The target is the bacterial UPF0235 protein CR990_00020: MTGAANADWLEENAEGLVLRIYVQPRASRNAVAGVHDSRLKLRLAAPPVDGAANKMCLKYLAKLLKRPKSDLEIISGASSRNKRIFCRVPDAAARRAAVNGLLDLAGQGRAEHFSGP

The starting binder is a nanobody (VHH), numbered sequentially along its chain: QVQLQESGGGLVQAGGSLRLSCAASGTTFSIIIMGWYRQAPGKEREFVATIMRSGKAHYADSVKGRFTISRDNAKNTVYLQMNSLKPEDTAVYYCAVLAVGKPSYQYWGQGTQVTVSS

Computed backbone of the complex, before any changes:
Amino acid sequence: MTGAANADWLEENAEGLVLRIYVQPRASRNAVAGVHDSRLKLRLAAPPVDGAANKMCLKYLAKLLKRPKSDLEIISGASSRNKRIFCRVPDAAARRAAVNGLLDLAGQGRAEHFSGP
Amino acid sequence: QVQLQESGGGLVQAGGSLRLSCAASGTTFSIIIMGWYRQAPGKEREFVATIMRSGKAHYADSVKGRFTISRDNAKNTVYLQMNSLKPEDTAVYYCAVLAVGKPSYQYWGQGTQVTVSS
């Protein structure tokens, strides 16, 4: 049995990533705030209305994943703090890099920061 | 849990056009991406085009500007309009869809032959 980290909030597939997100609006700035109820918690600098929070959620995730916002889609939970979001990342190496980056931001990776090789 | 039926393949002369269709049936509510892949004899399957539920499309460089993907979400059907066809486009074309669930699954059709003669 491997000790490799598996994130309940993150699924890879051949086309990209499915993310389970918990959104906390009304923050002073956008931030990854760990894991909440098996979801990646995002603090968002947006009012607590669905349209604004949704736009900010996609914008911020696109930045974190280094993908165009148009490659992301809320697949469920548009009117909920609990959202599932798909991000298209068909290149396997890019997908692995995005996964590793998200795991480190969530605190599920090594204690060391992204400081270089 | 998802069945795919392609249609619209056939023989066409270079410069011609074909329109492929793929209808999804079964548990279709979770389909997020629909798309087309192709495989020529002796070659690996390659990406042609995908379209997200939002309508955002992506194309392989070799077909950009000649092929147009579209989808009808109400009918769970994806289309590939293929214009300015070249002999190099000859392949079996496969419909594929990504259904998001626990876990997500990618489903494939049986394929439709496209043959472009010079």

The site on the target is mostly strand. It includes E11, N13, E15, V18 and R20, the stretch from S70 to S76, and R84, F86 and R88, so hydrophobic side chains lie among charged ones. The nanobody approaches with all three CDR loops and framework residue Y37.

All structures and binding outcomes here come from computation, not measurement. Each variant edits the reference, meaning the best design so far, and is compared with it.

## Variant 1

I33F, G101V and S104P give a large predicted loss, with no reliable pose. In the reference, CDR1 residue I33 packs against target E15 and F86. In CDR3, G101 grazes target E11, while S104 hydrogen-bonds to it through backbone and side chain. Proline has neither an amide hydrogen nor a hydroxyl, which may matter, though the other edits could also be responsible.

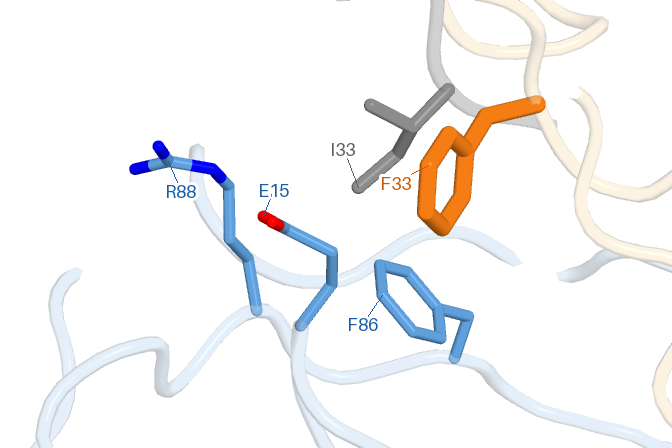
I33F near target E15, F86 and R88, with the old side chain gray, the new one orange and target residues blue. These views use one predicted model apiece and draw its polar contacts as dashes; the discussion ignores those that don't recur across predictions.

## Variant 2

With K56Y, H58Q and L98G, predicted binding is far weaker, and the model cannot place the binder confidently. In CDR2, K56 normally rests on target S70, and H58 hydrogen-bonds to target D71 while packing on R88. CDR3 residue L98 covers target N13, E15 and F86, a surface glycine has no side chain to fill.

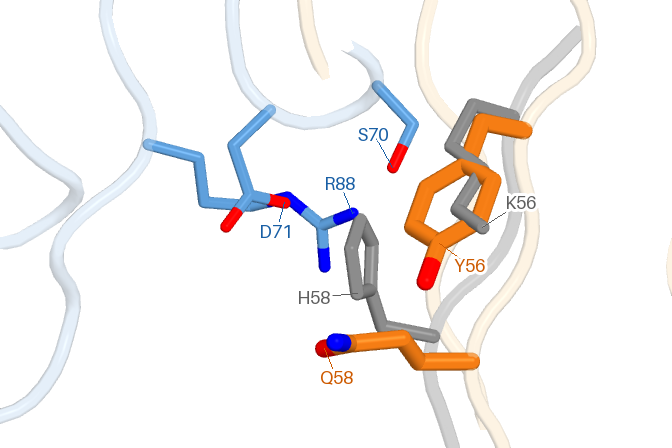
H58Q and K56Y beside target S70, D71 and R88.

## Variant 3

The pair T50A and L98I is predicted to bind much worse, again without a dependable pose. Alanine removes the CDR2 hydroxyl that bonds to target R88. Isoleucine is as hydrophobic as leucine but branches nearer the backbone, so it may fit differently against target F86.

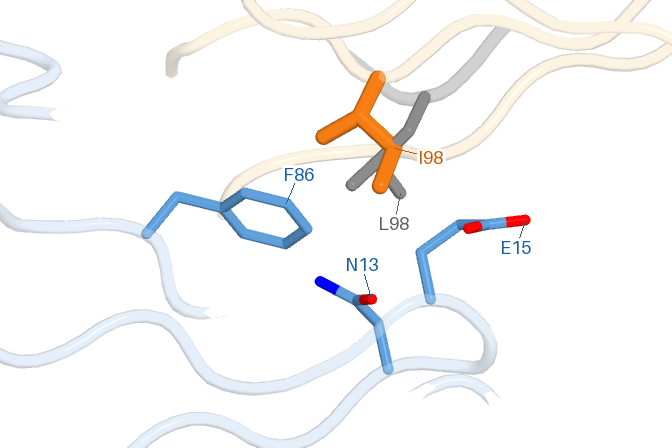
L98I with target N13, E15 and F86.

## Variant 4

H58D, L98Y and G101K lower predicted affinity sharply, leaving the pose uncertain. Aspartate would put a negative charge next to target D71, where histidine makes a hydrogen bond. Repulsion is plausible, but both CDR3 edits also add bulk.

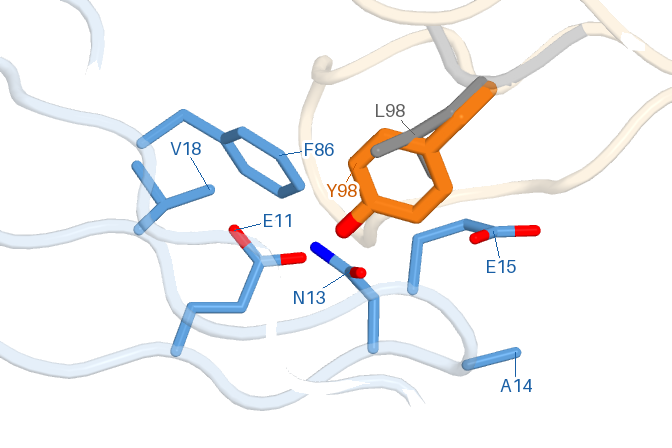
L98Y, laid onto the reference pose, among target E11, N13, E15, V18 and F86.

## Variant 5

Combining L98N and G101T is expected to make a much weaker binder. N98 still packs on target E15 but gives up N13 and F86, while T101, like glycine, only brushes target E11. Elsewhere, binder R53 loses its salt bridge to target E73, and V100 leaves target I75. A polar amide is probably a poor replacement for leucine against a phenyl ring.

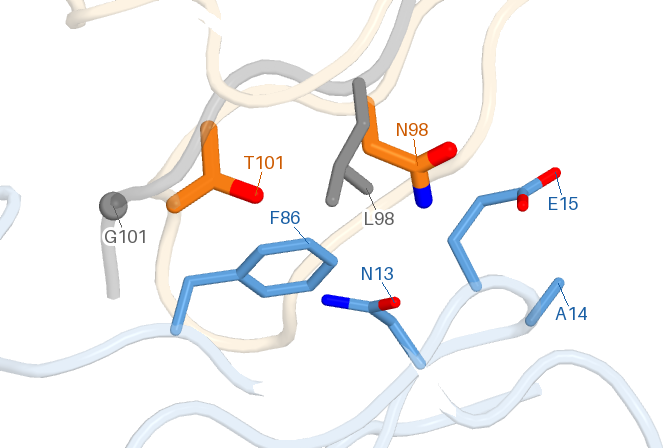
L98N and G101T with target N13, A14, E15 and F86.

## Variant 6

R53Y, K56R and Q106Y bring a steep predicted loss, and no convincing pose emerges. CDR2 residue R53 normally pairs with target E73 and bonds to the backbone of I75, while Q106 in CDR3 bonds to target E15. Bulky rings replace both, but the cause cannot be singled out.

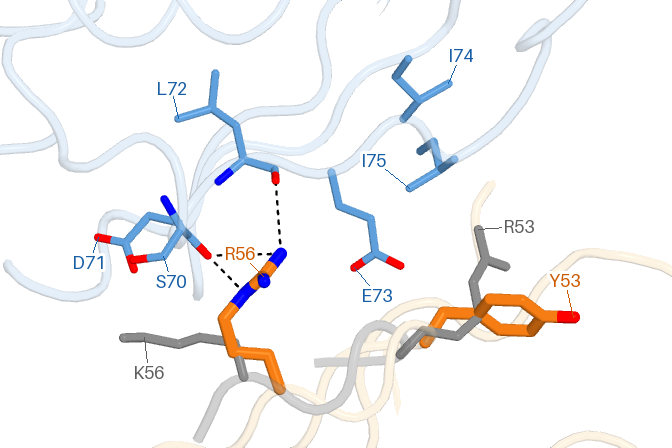
K56R and R53Y along target S70 to I75.

## Variant 7

R53L with H58Y leaves predicted binding about the same, so the reference stays. L53 gives up the salt bridge and the bond to target I75, but its backbone bonds to target E73. Y58 keeps the hydrogen bond to target D71 and packs on both D71 and R88. The salt bridge therefore seems dispensable, at least alongside this tyrosine.

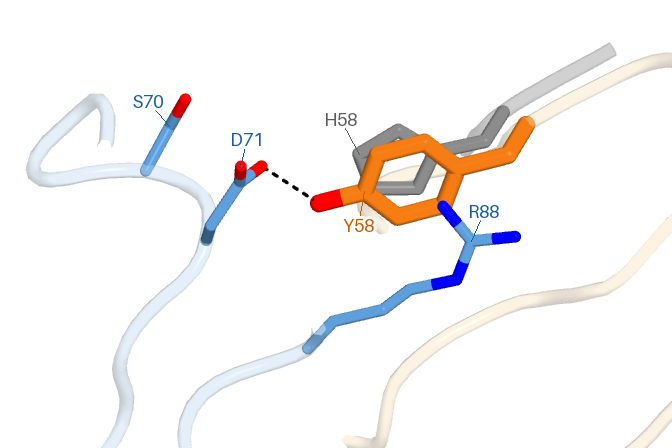
H58Y beside target S70, D71 and R88.

## Variant 8

Predicted affinity is far lower with I33T, L98K and G101R, and the binder finds no trustworthy placement. I33 and L98 both lie against target F86. Making one polar and the other charged probably spoils that hydrophobic patch, although the arginine may contribute.

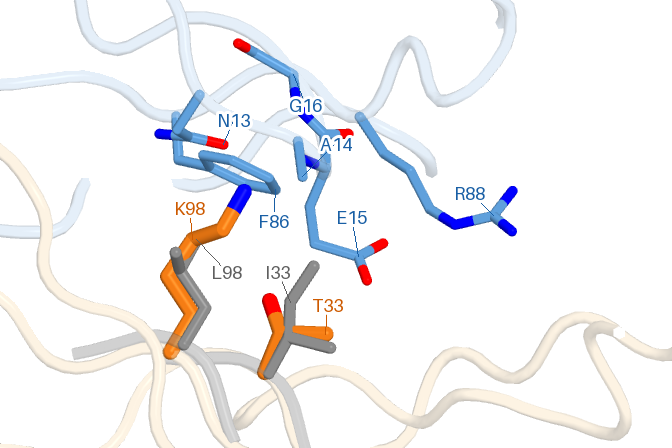
L98K and I33T, laid onto the reference pose, near target N13, E15, F86 and R88.

## Variant 9

R53I, H58Q and S104K are predicted to bind far worse, with no credible pose. They remove the side chains that bond to target E73, D71 and E11, respectively. Lysine might seem a natural partner for E11, but any such benefit fails to rescue this combination.

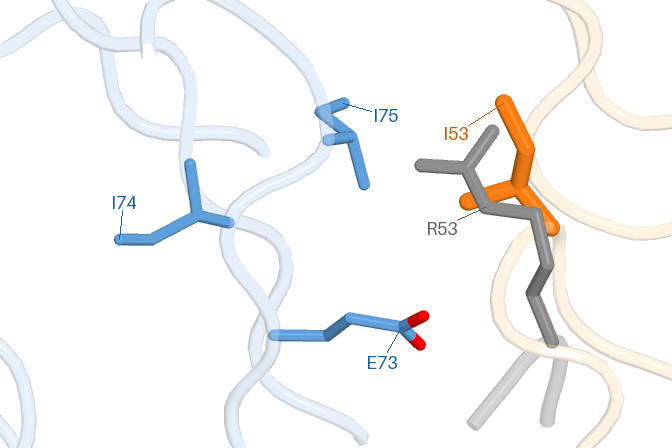
R53I next to target E73, I74 and I75.

## Variant 10

For M52W with H58R, the predicted loss is large and the pose unresolved. The flexible M52 of CDR2 packs on target D71 and F86, where a rigid indole may not fit. Arginine at 58 could pair with target D71, but would also bring positive charge toward target R88.

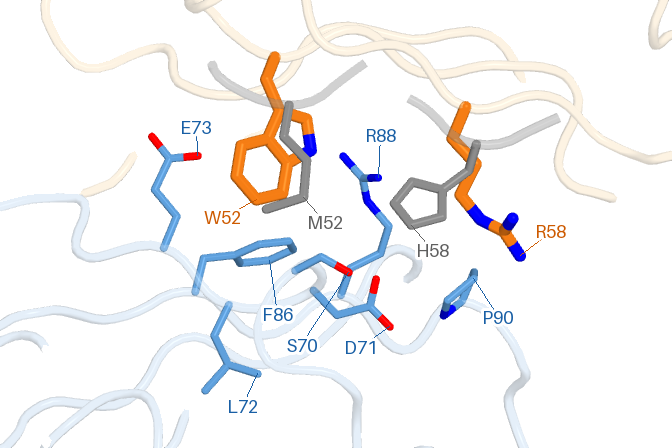
M52W and H58R near target S70 to E73, F86 and R88.

## Variant 11

I32V and I33L yield a predicted gain, and this variant becomes the reference. In CDR1, V32 keeps isoleucine's packing on target I75 and F86, while L33 holds target E15 and trades F86 for R88. CDR2 adjusts too: H58 gains a bond to target R88, R53 shifts its bond from the backbone of target I75 to that of I74, and S54 loses its backbone bond to target E73. Small changes in hydrophobic shape may let the loops settle better.

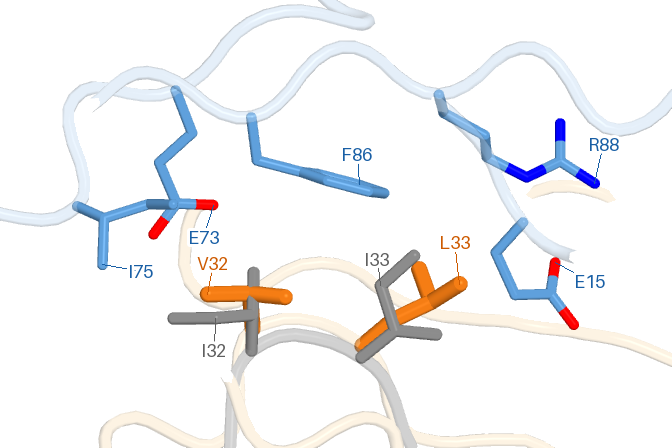
I32V and I33L with target E15, E73, I75, F86 and R88.

## Variant 12

With R53I, H58Y and P103T, predicted binding is stronger, and all three edits carry forward. I53 loses the salt bridge and the bond to target I74, yet keeps its packing and backbone bond at target E73. Y58 bonds to target D71 and adds packing there, while still lying against R88. Binder residues 50 and 58 no longer hydrogen-bond to that arginine, and L33 regains target F86. In CDR3, T103 only skims target E11, as proline does.

R53I also appears in variant 9, so its companions evidently matter.

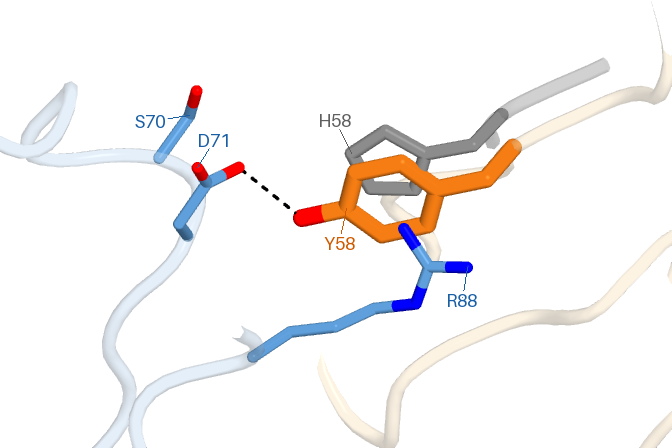
H58Y with target S70, D71 and R88.

## Variant 13

Y58W plus G101F is expected to be a far weaker binder, and its pose is unreliable. Tryptophan lacks the hydroxyl that tyrosine offers target D71. In this reference, the backbone of G101 bonds to target R84, and a large side chain could disturb that arrangement.

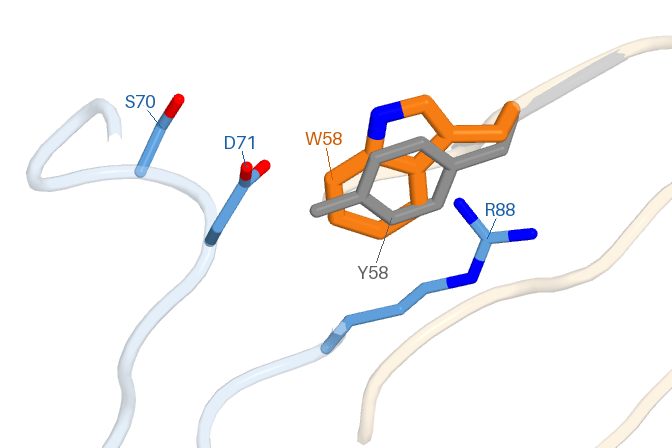
Y58W, laid onto the reference pose, beside target S70, D71 and R88.

## Variant 14

I53V, K56P and T103S cause a large predicted loss, and the binder adopts a different pose. Residue 53 moves from target E73 to E15, residue 56 from S70 toward E11 and N13, and residue 103 from E11 toward E73 and R88. Proline may distort CDR2, though the contacts do not reveal what drives the move.

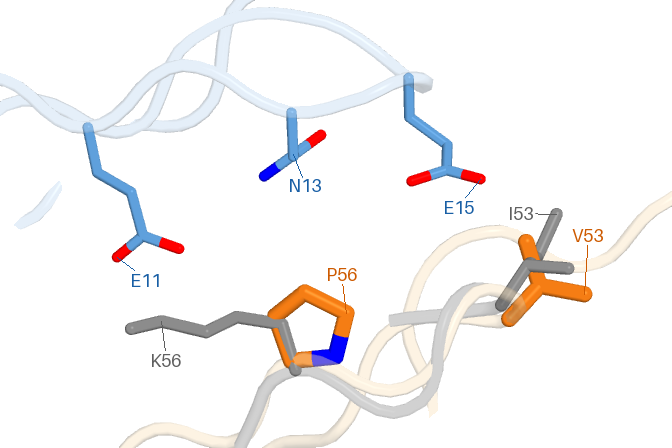
I53V and K56P, with the old binder laid onto the new pose, near target E11, N13 and E15.

## Variant 15

Predicted affinity is higher with S30I and K102E, giving a new reference. In CDR1, a serine bond to the backbone of target I75 gives way to hydrophobic packing on that residue. In CDR3, K102 only grazes target E11 and R84, whereas E102 bonds through its backbone to target R20. A negative charge plausibly suits the nearby arginines, though no salt bridge appears and either edit could account for the improvement.

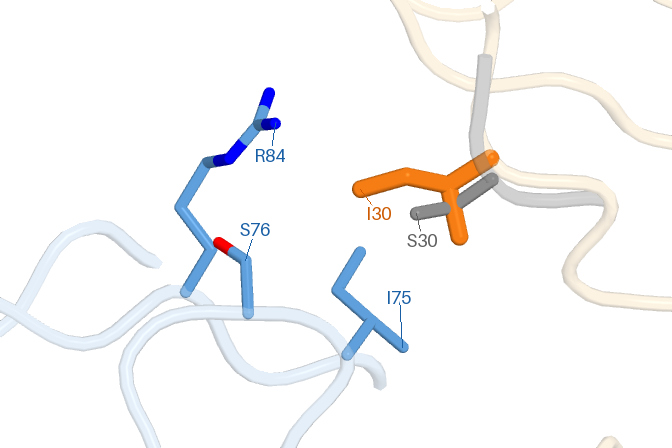
S30I beside target I75, S76 and R84.

## Variant 16

The L33F, L98I and S104G variant is predicted to bind much worse. F33 keeps leucine's contacts with target E15 and F86, but I98 no longer reaches F86. G104 retains the backbone bond to target E11 while losing the side-chain bonds to E11 and N13. Binder I30 also leaves target I75. Both leucine's reach and serine's hydroxyl may be missed.

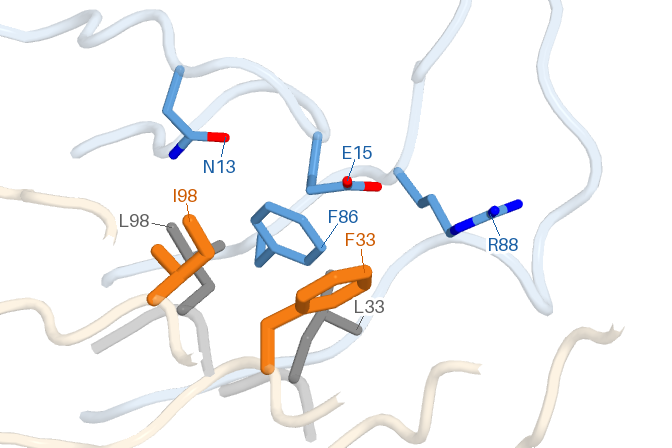
L98I and L33F with target N13, E15, F86 and R88.

## Variant 17

L98Y, E102I and S104T make predicted binding weaker. Y98 keeps leucine's packing partners and adds a bond to target N13, while T104 preserves serine's hydrogen bonds. I102, however, loses the backbone bond to target R20 and removes the negative charge. That is a possible cause, since the contacts at 98 and 104 do not explain the decline.

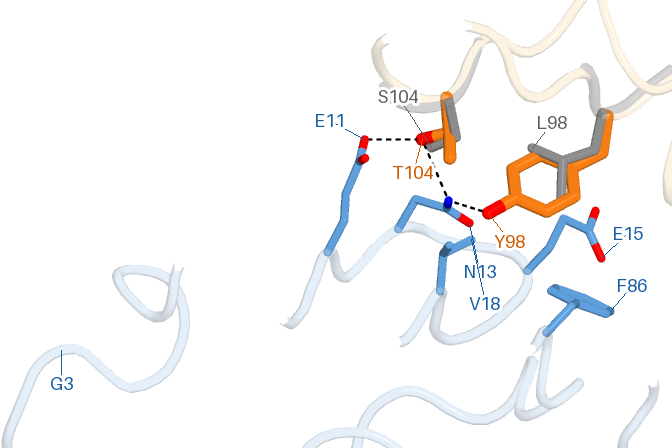
L98Y and S104T among target E11, N13, E15, V18 and F86.

## Variant 18

L98N with S104N produces a large predicted loss. N98 leaves target F86 and has only glancing contact with N13 and E15. N104 keeps the backbone bond to target E11 but not serine's side-chain bonds. As in variant 5, asparagine at 98 uncovers the phenyl ring.

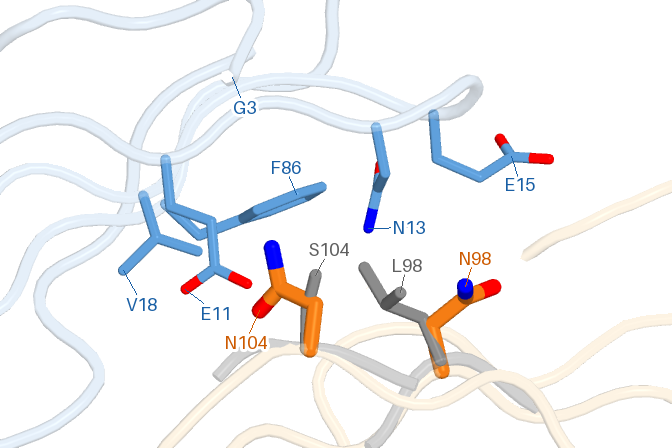
S104N and L98N near target E11, N13, E15, V18 and F86.

## What the target wants

The best design is variant 15, which carries S30I, I32V, I33L, R53I, H58Y, K102E and P103T: QVQLQESGGGLVQAGGSLRLSCAASGTTFIIVLMGWYRQAPGKEREFVATIMISGKAYYADSVKGRFTISRDNAKNTVYLQMNSLKPEDTAVYYCAVLAVGETSYQYWGQGTQVTVSS

It is predicted to bind far better than the start, with a confidently modelled interface.

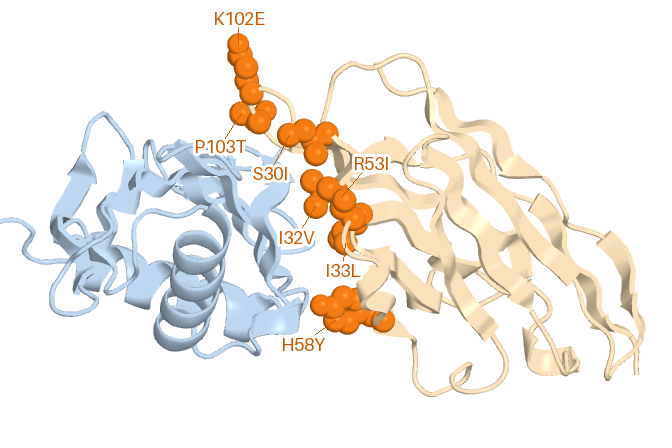
The final complex, with the target pale blue, the binder pale orange and side chains that differ from the start as orange spheres.

Because edits always come in groups, preferences at single positions are inferences. The predictions favor aliphatic side chains over the target's hydrophobic patch: binder I30, V32 and V100 on I75, and V32, L33 and L98 on F86. Every variant that replaces L98 is predicted to bind worse.

Around that patch, they favor packing combined with neutral hydrogen bonds. Binder M52 lies along target D71 to E73, I53 and S54 hold E73, and Y58 bonds to D71 while packing on R88. Binder Y37 bonds to target E15, and the small hydroxyl side chain of S104 serves target E11 and N13. Glycine at 101 and glutamate at 102 make backbone bonds to target R84 and R20. A salt bridge to target E73 appears unnecessary.

The predictions argue against short or polar side chains at 33 and 98, any side chain at 101, charge or extra bulk at 52 and 58 beyond the methionine and tyrosine, and loss of the hydroxyl at 104.